# Reading a nanobody interface with a bacterial DUF488 protein

Target, a bacterial DUF488 domain-containing protein: MLYTASFYHPDHWVGTAYRISRAHPRGQRTNWETQPFLYPSRQLLTEYRDGDVDFAGLTERYREELRTNYNWEADFQDWLNSLKPDEDYTLLCFEPEGEPCHRRVAAAWLLETLPELKLGQMR

Starting nanobody: QVQLVESGGGVVQPGRSLRLSCAASGFTFSKYDMGWYRQAPGKQRELVARIWDNGGDINYADSVKGRFTISRDNSKNTMYLQMNSLKPEDTAVYYCAASSGIALLSPDNYWGQGTQVTVSS

Computed backbone of the complex, before any changes:
Amino acid sequence: MLYTASFYHPDHWVGTAYRISRAHPRGQRTNWETQPFLYPSRQLLTEYRDGDVDFAGLTERYREELRTNYNWEADFQDWLNSLKPDEDYTLLCFEPEGEPCHRRVAAAWLLETLPELKLGQMR
Amino acid sequence: QVQLVESGGGVVQPGRSLRLSCAASGFTFSKYDMGWYRQAPGKQRELVARIWDNGGDINYADSVKGRFTISRDNSKNTMYLQMNSLKPEDTAVYYCAASSGIALLSPDNYWGQGTQVTVSS
């Protein structure tokens, strides 16, 4: 099943945890994997942070970035094909639970792309 | 104008080492994800190694894992590929790539002209 969670609630991490933020939480040794193909581009993050794009615009552009990564990067396709529907995965980033975060956009995209993968809980 | 210039290719015997360099100019190097790709005759271009702009995220093709090491030096605007224990199947043109926001293989990214690596007895 697929989950999302904050770095700051490790009691909510289920199965294999993936950091999908470019930044690392400060001062932590961690038991997560990374999936850099799920990082938003540096340019998109800068535009969002500067207020040039709102979260709806970020969502649209980030989904385009994910599709481009999928279409062009064989390693990303291989990772997607390695995901098993009977195992659990958690996508991690910084934002508090309930706040807008690309981790939920990434989770929705994964569920659309891998129809055998089931939603657990988005936090 | 963006330029990526590869160097360090050559002809070597199996088991030897080479170090490739990619000198970059015309963009803010520290804000770009970088990668090495290779293409053998009659084959599609394939990932060798990728290093993200934070320098800590690195990805290797399975065929080179444990033998090749990617690194970057942002003070010199240069990316490196240390290639140890070279095999005949590593023979290819090696390309440097840079991405500001999309997949490195996308045609919208920046590419160098390539450097030939030939591994033969």

The site on the target combines nonpolar side chains (P36, F37, W72), basic ones (R19, R22, R42) and acidic ones (E73, D75) with the polar T34, Y39, T68 and N69. Numbering is sequential along each chain and follows no antibody scheme. All structures and outcomes here are computed predictions, plausible but untested by experiment.

Each candidate makes its substitutions in the nanobody, building on the best design so far, and is compared with that design.

## 1. A103→V

Problem: A103 in CDR3 rests against target T68, N69 and E73, and its backbone hydrogen-bonds to N69. How does valine fare here?

Solution: It underperforms in silico. The candidate has no reliable binding pose, so crowding by the branched side chain is only a guess.

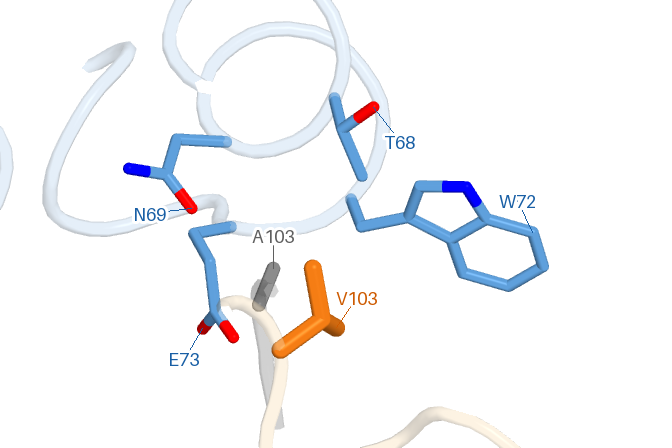
A103→V beside target T68, N69, W72 and E73, with the old side chain gray, the new one orange and the target's residues blue. Each close-up shows one of several predicted models, with close polar atoms joined by dashes; some don't hold up in repeat predictions, and the text doesn't count them.

## 2. G101→Y

Problem: G101 in CDR3 grazes target S41 and E65. What happens when it gains an aromatic ring?

Solution: Predicted binding is reduced, and the nanobody's placement becomes uncertain. The loop may need glycine's small size or flexibility.

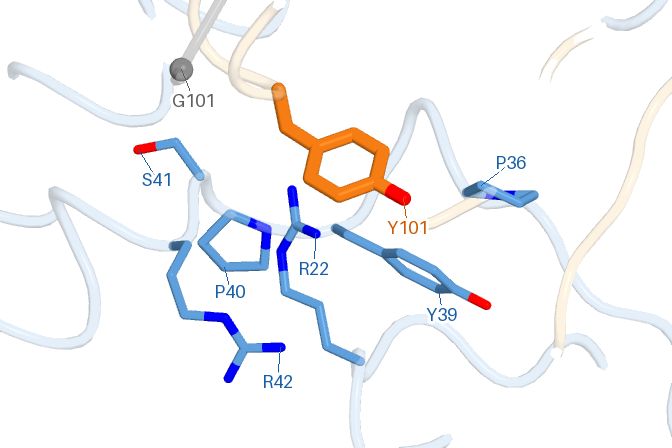
G101→Y, laid onto the earlier pose, with target R22, P36, Y39, P40, S41 and R42.

## 3. R50→N/N54→R

Problem: In CDR2, R50 lies against target F37 and forms a salt bridge with E73, while N54 hydrogen-bonds to the backbone of target R22. What does swapping them do?

Solution: The calculation disfavors the swap and yields no dependable complex. Asparagine cannot form the salt bridge, and the new arginine might repel target R22; either could be responsible.

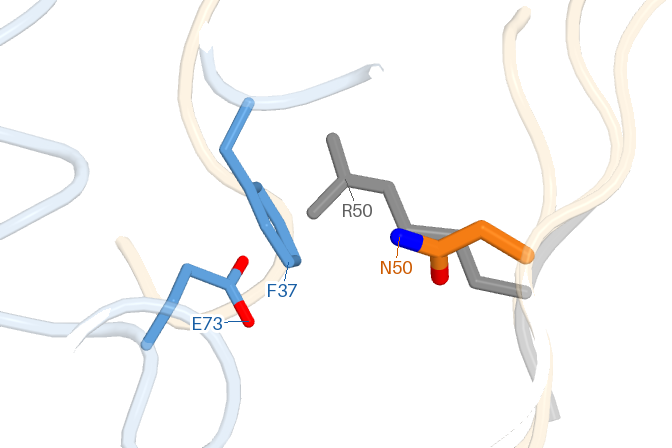
R50→N with target F37 and E73.

## 4. D33→E/W52→S

Problem: D33 in CDR1 pairs with target R22, and W52 in CDR2 covers target P36 and F37. What follows from lengthening the acid and replacing the ring with serine?

Solution: Predicted affinity decreases, with no clear binding arrangement. Lost aromatic packing is a plausible cause, but the two substitutions cannot be separated.

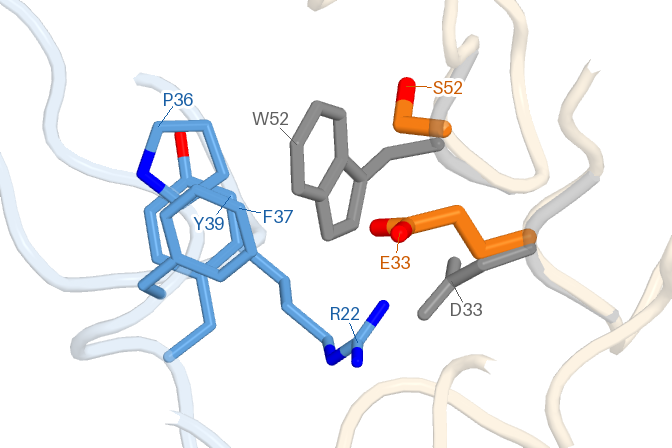
D33→E/W52→S, laid onto the earlier pose, with target R22, P36, F37 and Y39.

## 5. D57→G

Problem: D57 in CDR2 forms a salt bridge with target R19, hydrogen-bonds to T34 and Y39, and nestles against P36 and Y39. How does glycine compare?

Solution: Glycine is predicted to be deleterious. No trustworthy pose emerges, probably because removing the side chain dismantles this polar network.

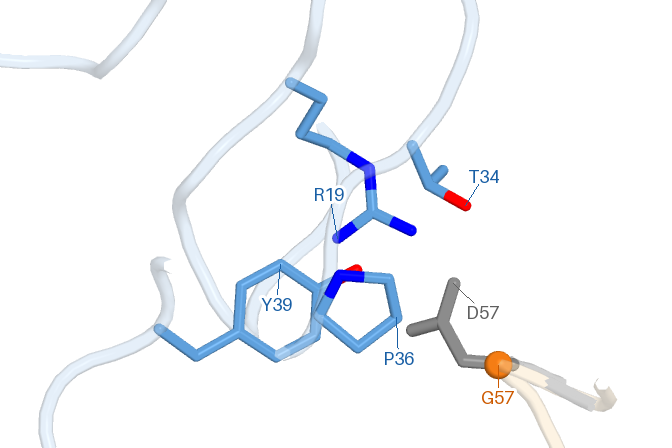
D57→G, laid onto the earlier pose, with target R19, T34, P36 and Y39.

## 6. D33→F

Problem: What if binder D33, the salt-bridge partner of target R22, becomes phenylalanine?

Solution: The candidate underperforms in silico and cannot be placed reliably. A bulky nonpolar ring may be a poor fit for this charged spot.

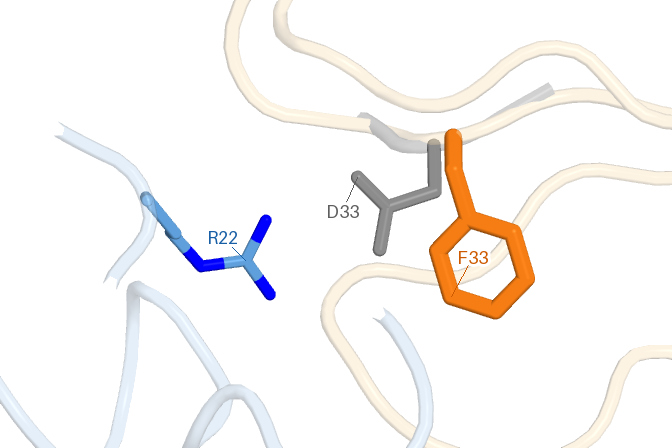
D33→F with target R22.

## 7. N109→G

Problem: N109 in CDR3 makes no lasting contact with the target. What does glycine do here?

Solution: Predicted binding is greatly improved, and this becomes the best design so far. G109 has no steady target partner either, so its contacts do not explain the gain. Perhaps glycine lets CDR3 adopt its binding shape with less strain.

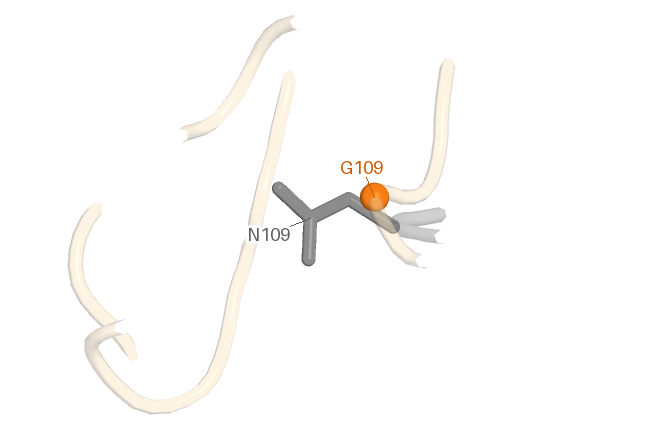
N109→G, with no target residue close enough to be drawn.

## 8. I102→M

Problem: In the G109 design, I102 in CDR3 only brushes target T68 and N69. How does the longer methionine fare?

Solution: It is disfavored by the calculation. M102 does settle against target T68, which suggests that nonpolar contact alone is not what this position needs.

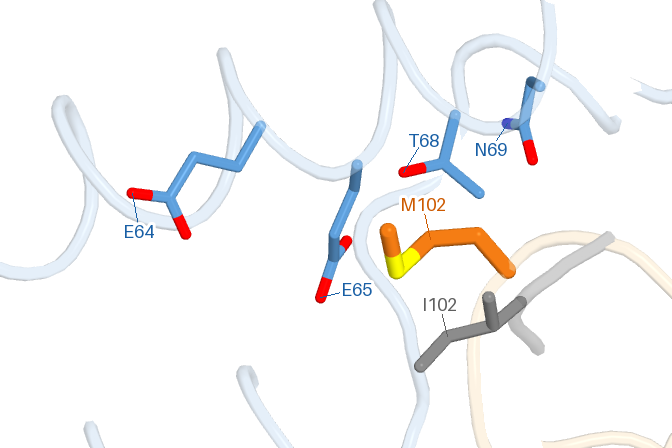
I102→M with target E64, E65, T68 and N69.

## 9. R50→K/S106→T

Problem: Binder R50 now lies against target F37 and E73 and forms salt bridges with E73 and D75. S106 in CDR3 touches target W72. What do two conservative substitutions bring?

Solution: Predicted affinity decreases. K50 scarcely reaches target E73, and T106 only grazes target T68. Binder A103 and L104 lose their backbone hydrogen bonds, and framework L47 leaves target D75.

Binder N54 gains a hydrogen bond to the target R22 backbone and binder N59 meets target F37, but binder D62 approaches the like-charged target D78. The interface appears to shift, and either substitution could be the cause.

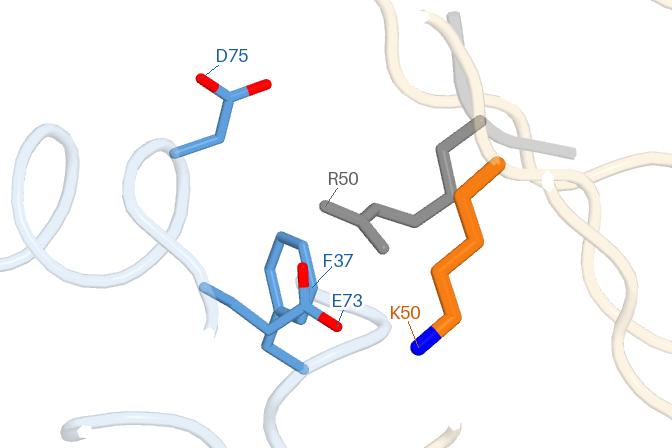
R50→K with target F37, E73 and D75.

## 10. A103→S

Problem: Binder A103 sits against target T68 and E73, its backbone hydrogen-bonded to N69. What is the effect of adding a hydroxyl?

Solution: Predicted binding is sharply reduced, leaving no credible pose. Taken with the valine result, this suggests a snug space that suits a side chain both small and nonpolar.

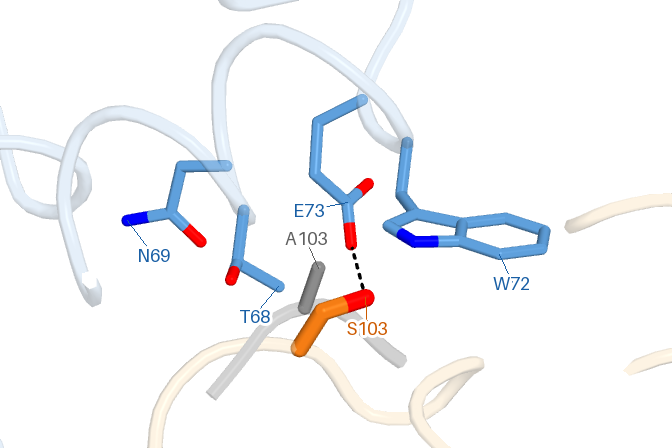
A103→S with target T68, N69, W72 and E73.

## 11. D33→N/I102→T

Problem: Binder D33 pairs with target R22, while binder I102 lightly touches target T68 and N69. What if both become neutral and polar?

Solution: The pair outperforms the best design so far in silico and is carried forward. T102 hydrogen-bonds to target N69, N33 has no stable target contact, and binder N59 loses its hydrogen bond to target D75. The new bond may outweigh the losses, though neither substitution can be credited alone.

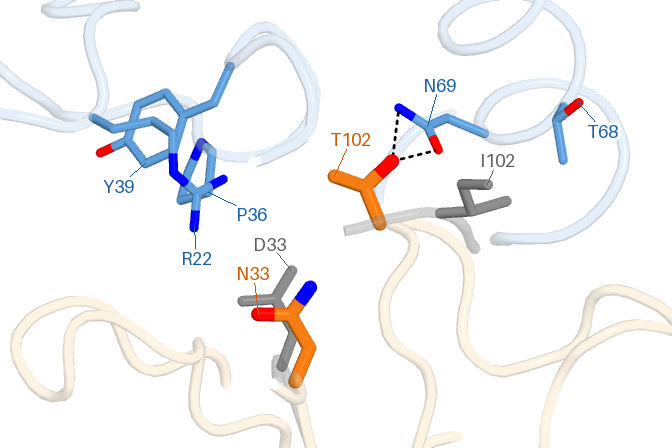
D33→N/I102→T with target R22, P36, Y39, T68 and N69.

## 12. P107→H

Problem: P107 in CDR3 leans on target W72. How does histidine's ring compare with proline's?

Solution: The substitution is predicted to be deleterious. H107 finds no lasting target partner, and binder L105 loses its packing against target E73. Proline probably helps shape the loop as well as fitting against the tryptophan.

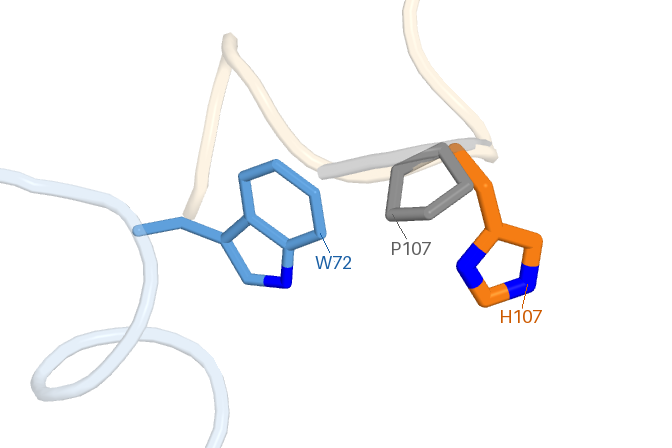
P107→H with target W72.

## 13. W52→F

Problem: Binder W52 spans target P36 and F37. What happens with a smaller aromatic side chain?

Solution: Predicted binding is essentially unchanged, so W52 stays. F52 contacts only target P36, binder T102 picks up target F37, and binder A103 no longer rests on target E73. These changes may roughly cancel.

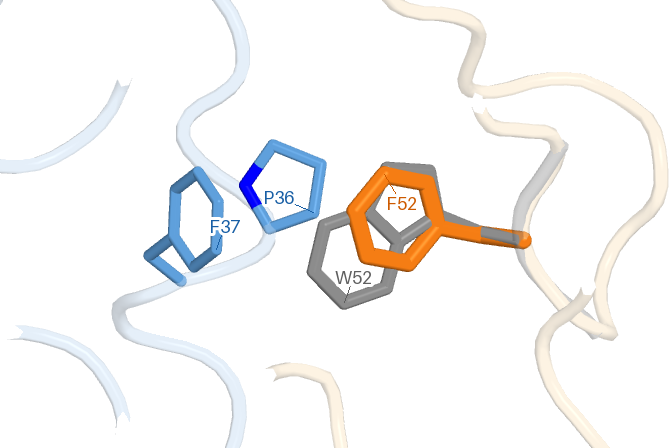
W52→F with target P36 and F37.

## 14. T102→N

Problem: Binder T102 hydrogen-bonds to target N69. What does an amide do in place of its hydroxyl?

Solution: Predicted affinity increases, and N102 is kept. It hydrogen-bonds instead to the backbone of target P36 and Y39. The amide reaches farther and has separate donor and acceptor groups, which likely suits that stretch of main chain.

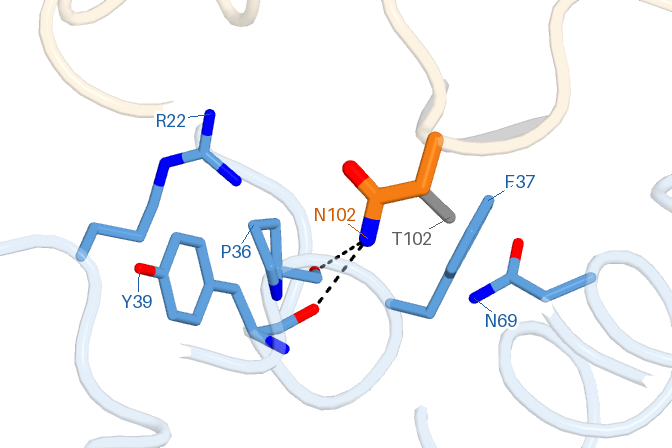
T102→N with target R22, P36, F37, Y39 and N69.

## 15. N102→I

Problem: Binder N102 engages the backbone of target P36 and Y39. How does the starting isoleucine fare alongside binder N33 and G109?

Solution: The calculation strongly disfavors it. I102 lies against target F37 and N69, but its side chain cannot hydrogen-bond. As with methionine, packing seems a poor substitute for polar contact.

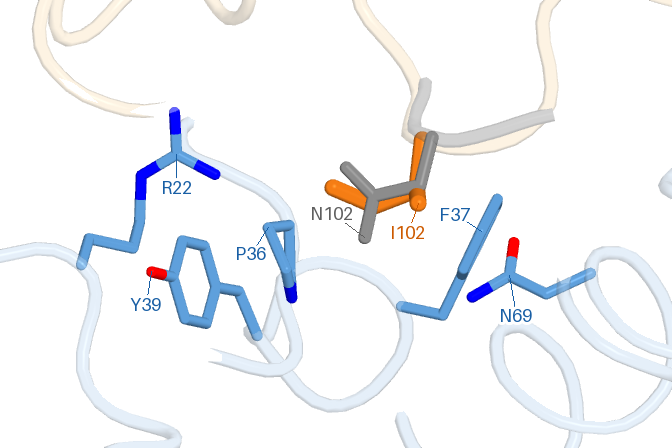
N102→I with target R22, P36, F37, Y39 and N69.

## What this target wants

The best design overall is candidate 14, which carries D33→N/I102→N/N109→G. It far outperforms the start in silico, and its interface is predicted with confidence.

Final nanobody: QVQLVESGGGVVQPGRSLRLSCAASGFTFSKYNMGWYRQAPGKQRELVARIWDNGGDINYADSVKGRFTISRDNSKNTMYLQMNSLKPEDTAVYYCAASSGNALLSPDGYWGQGTQVTVSS

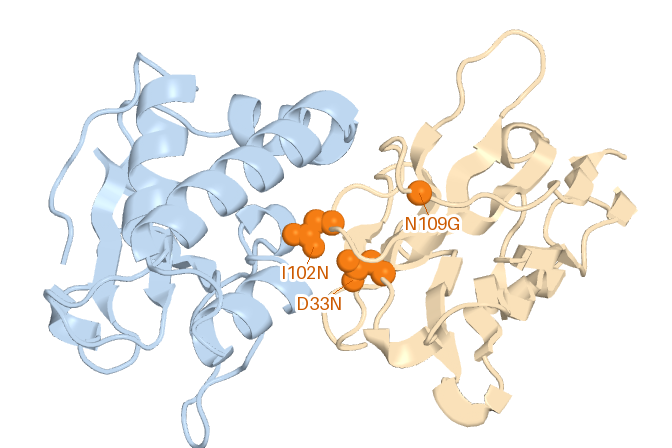
The whole final complex, with the target pale blue, the binder pale orange and the side chains that differ from the start as orange spheres.

In CDR2, the predictions favor complementary charges: R50 against target E73 and D75, and D57 against target R19 and its polar neighbors. Position 52 suits an aromatic ring over target P36, with tryptophan and phenylalanine about equal. Binder D53 pairs with target R22 and R42, while framework Y37 and the backbone of binder L104 and L105 hydrogen-bond to target E73, although no candidate tests these positions.

In CDR3, they favor asparagine at 102 for the target backbone, alanine at 103 against target T68 and E73, proline at 107 against target W72, and glycine at 109, away from the contact surface.

They weigh against isoleucine or methionine at binder position 102, a larger or more polar residue at 103, histidine at 107, bulky rings at 33 or 101, and removal of the D57 side chain. Both candidates that replace R50 also underperform in silico, though each carries a second substitution. The salt bridge from binder position 33, by contrast, appears dispensable.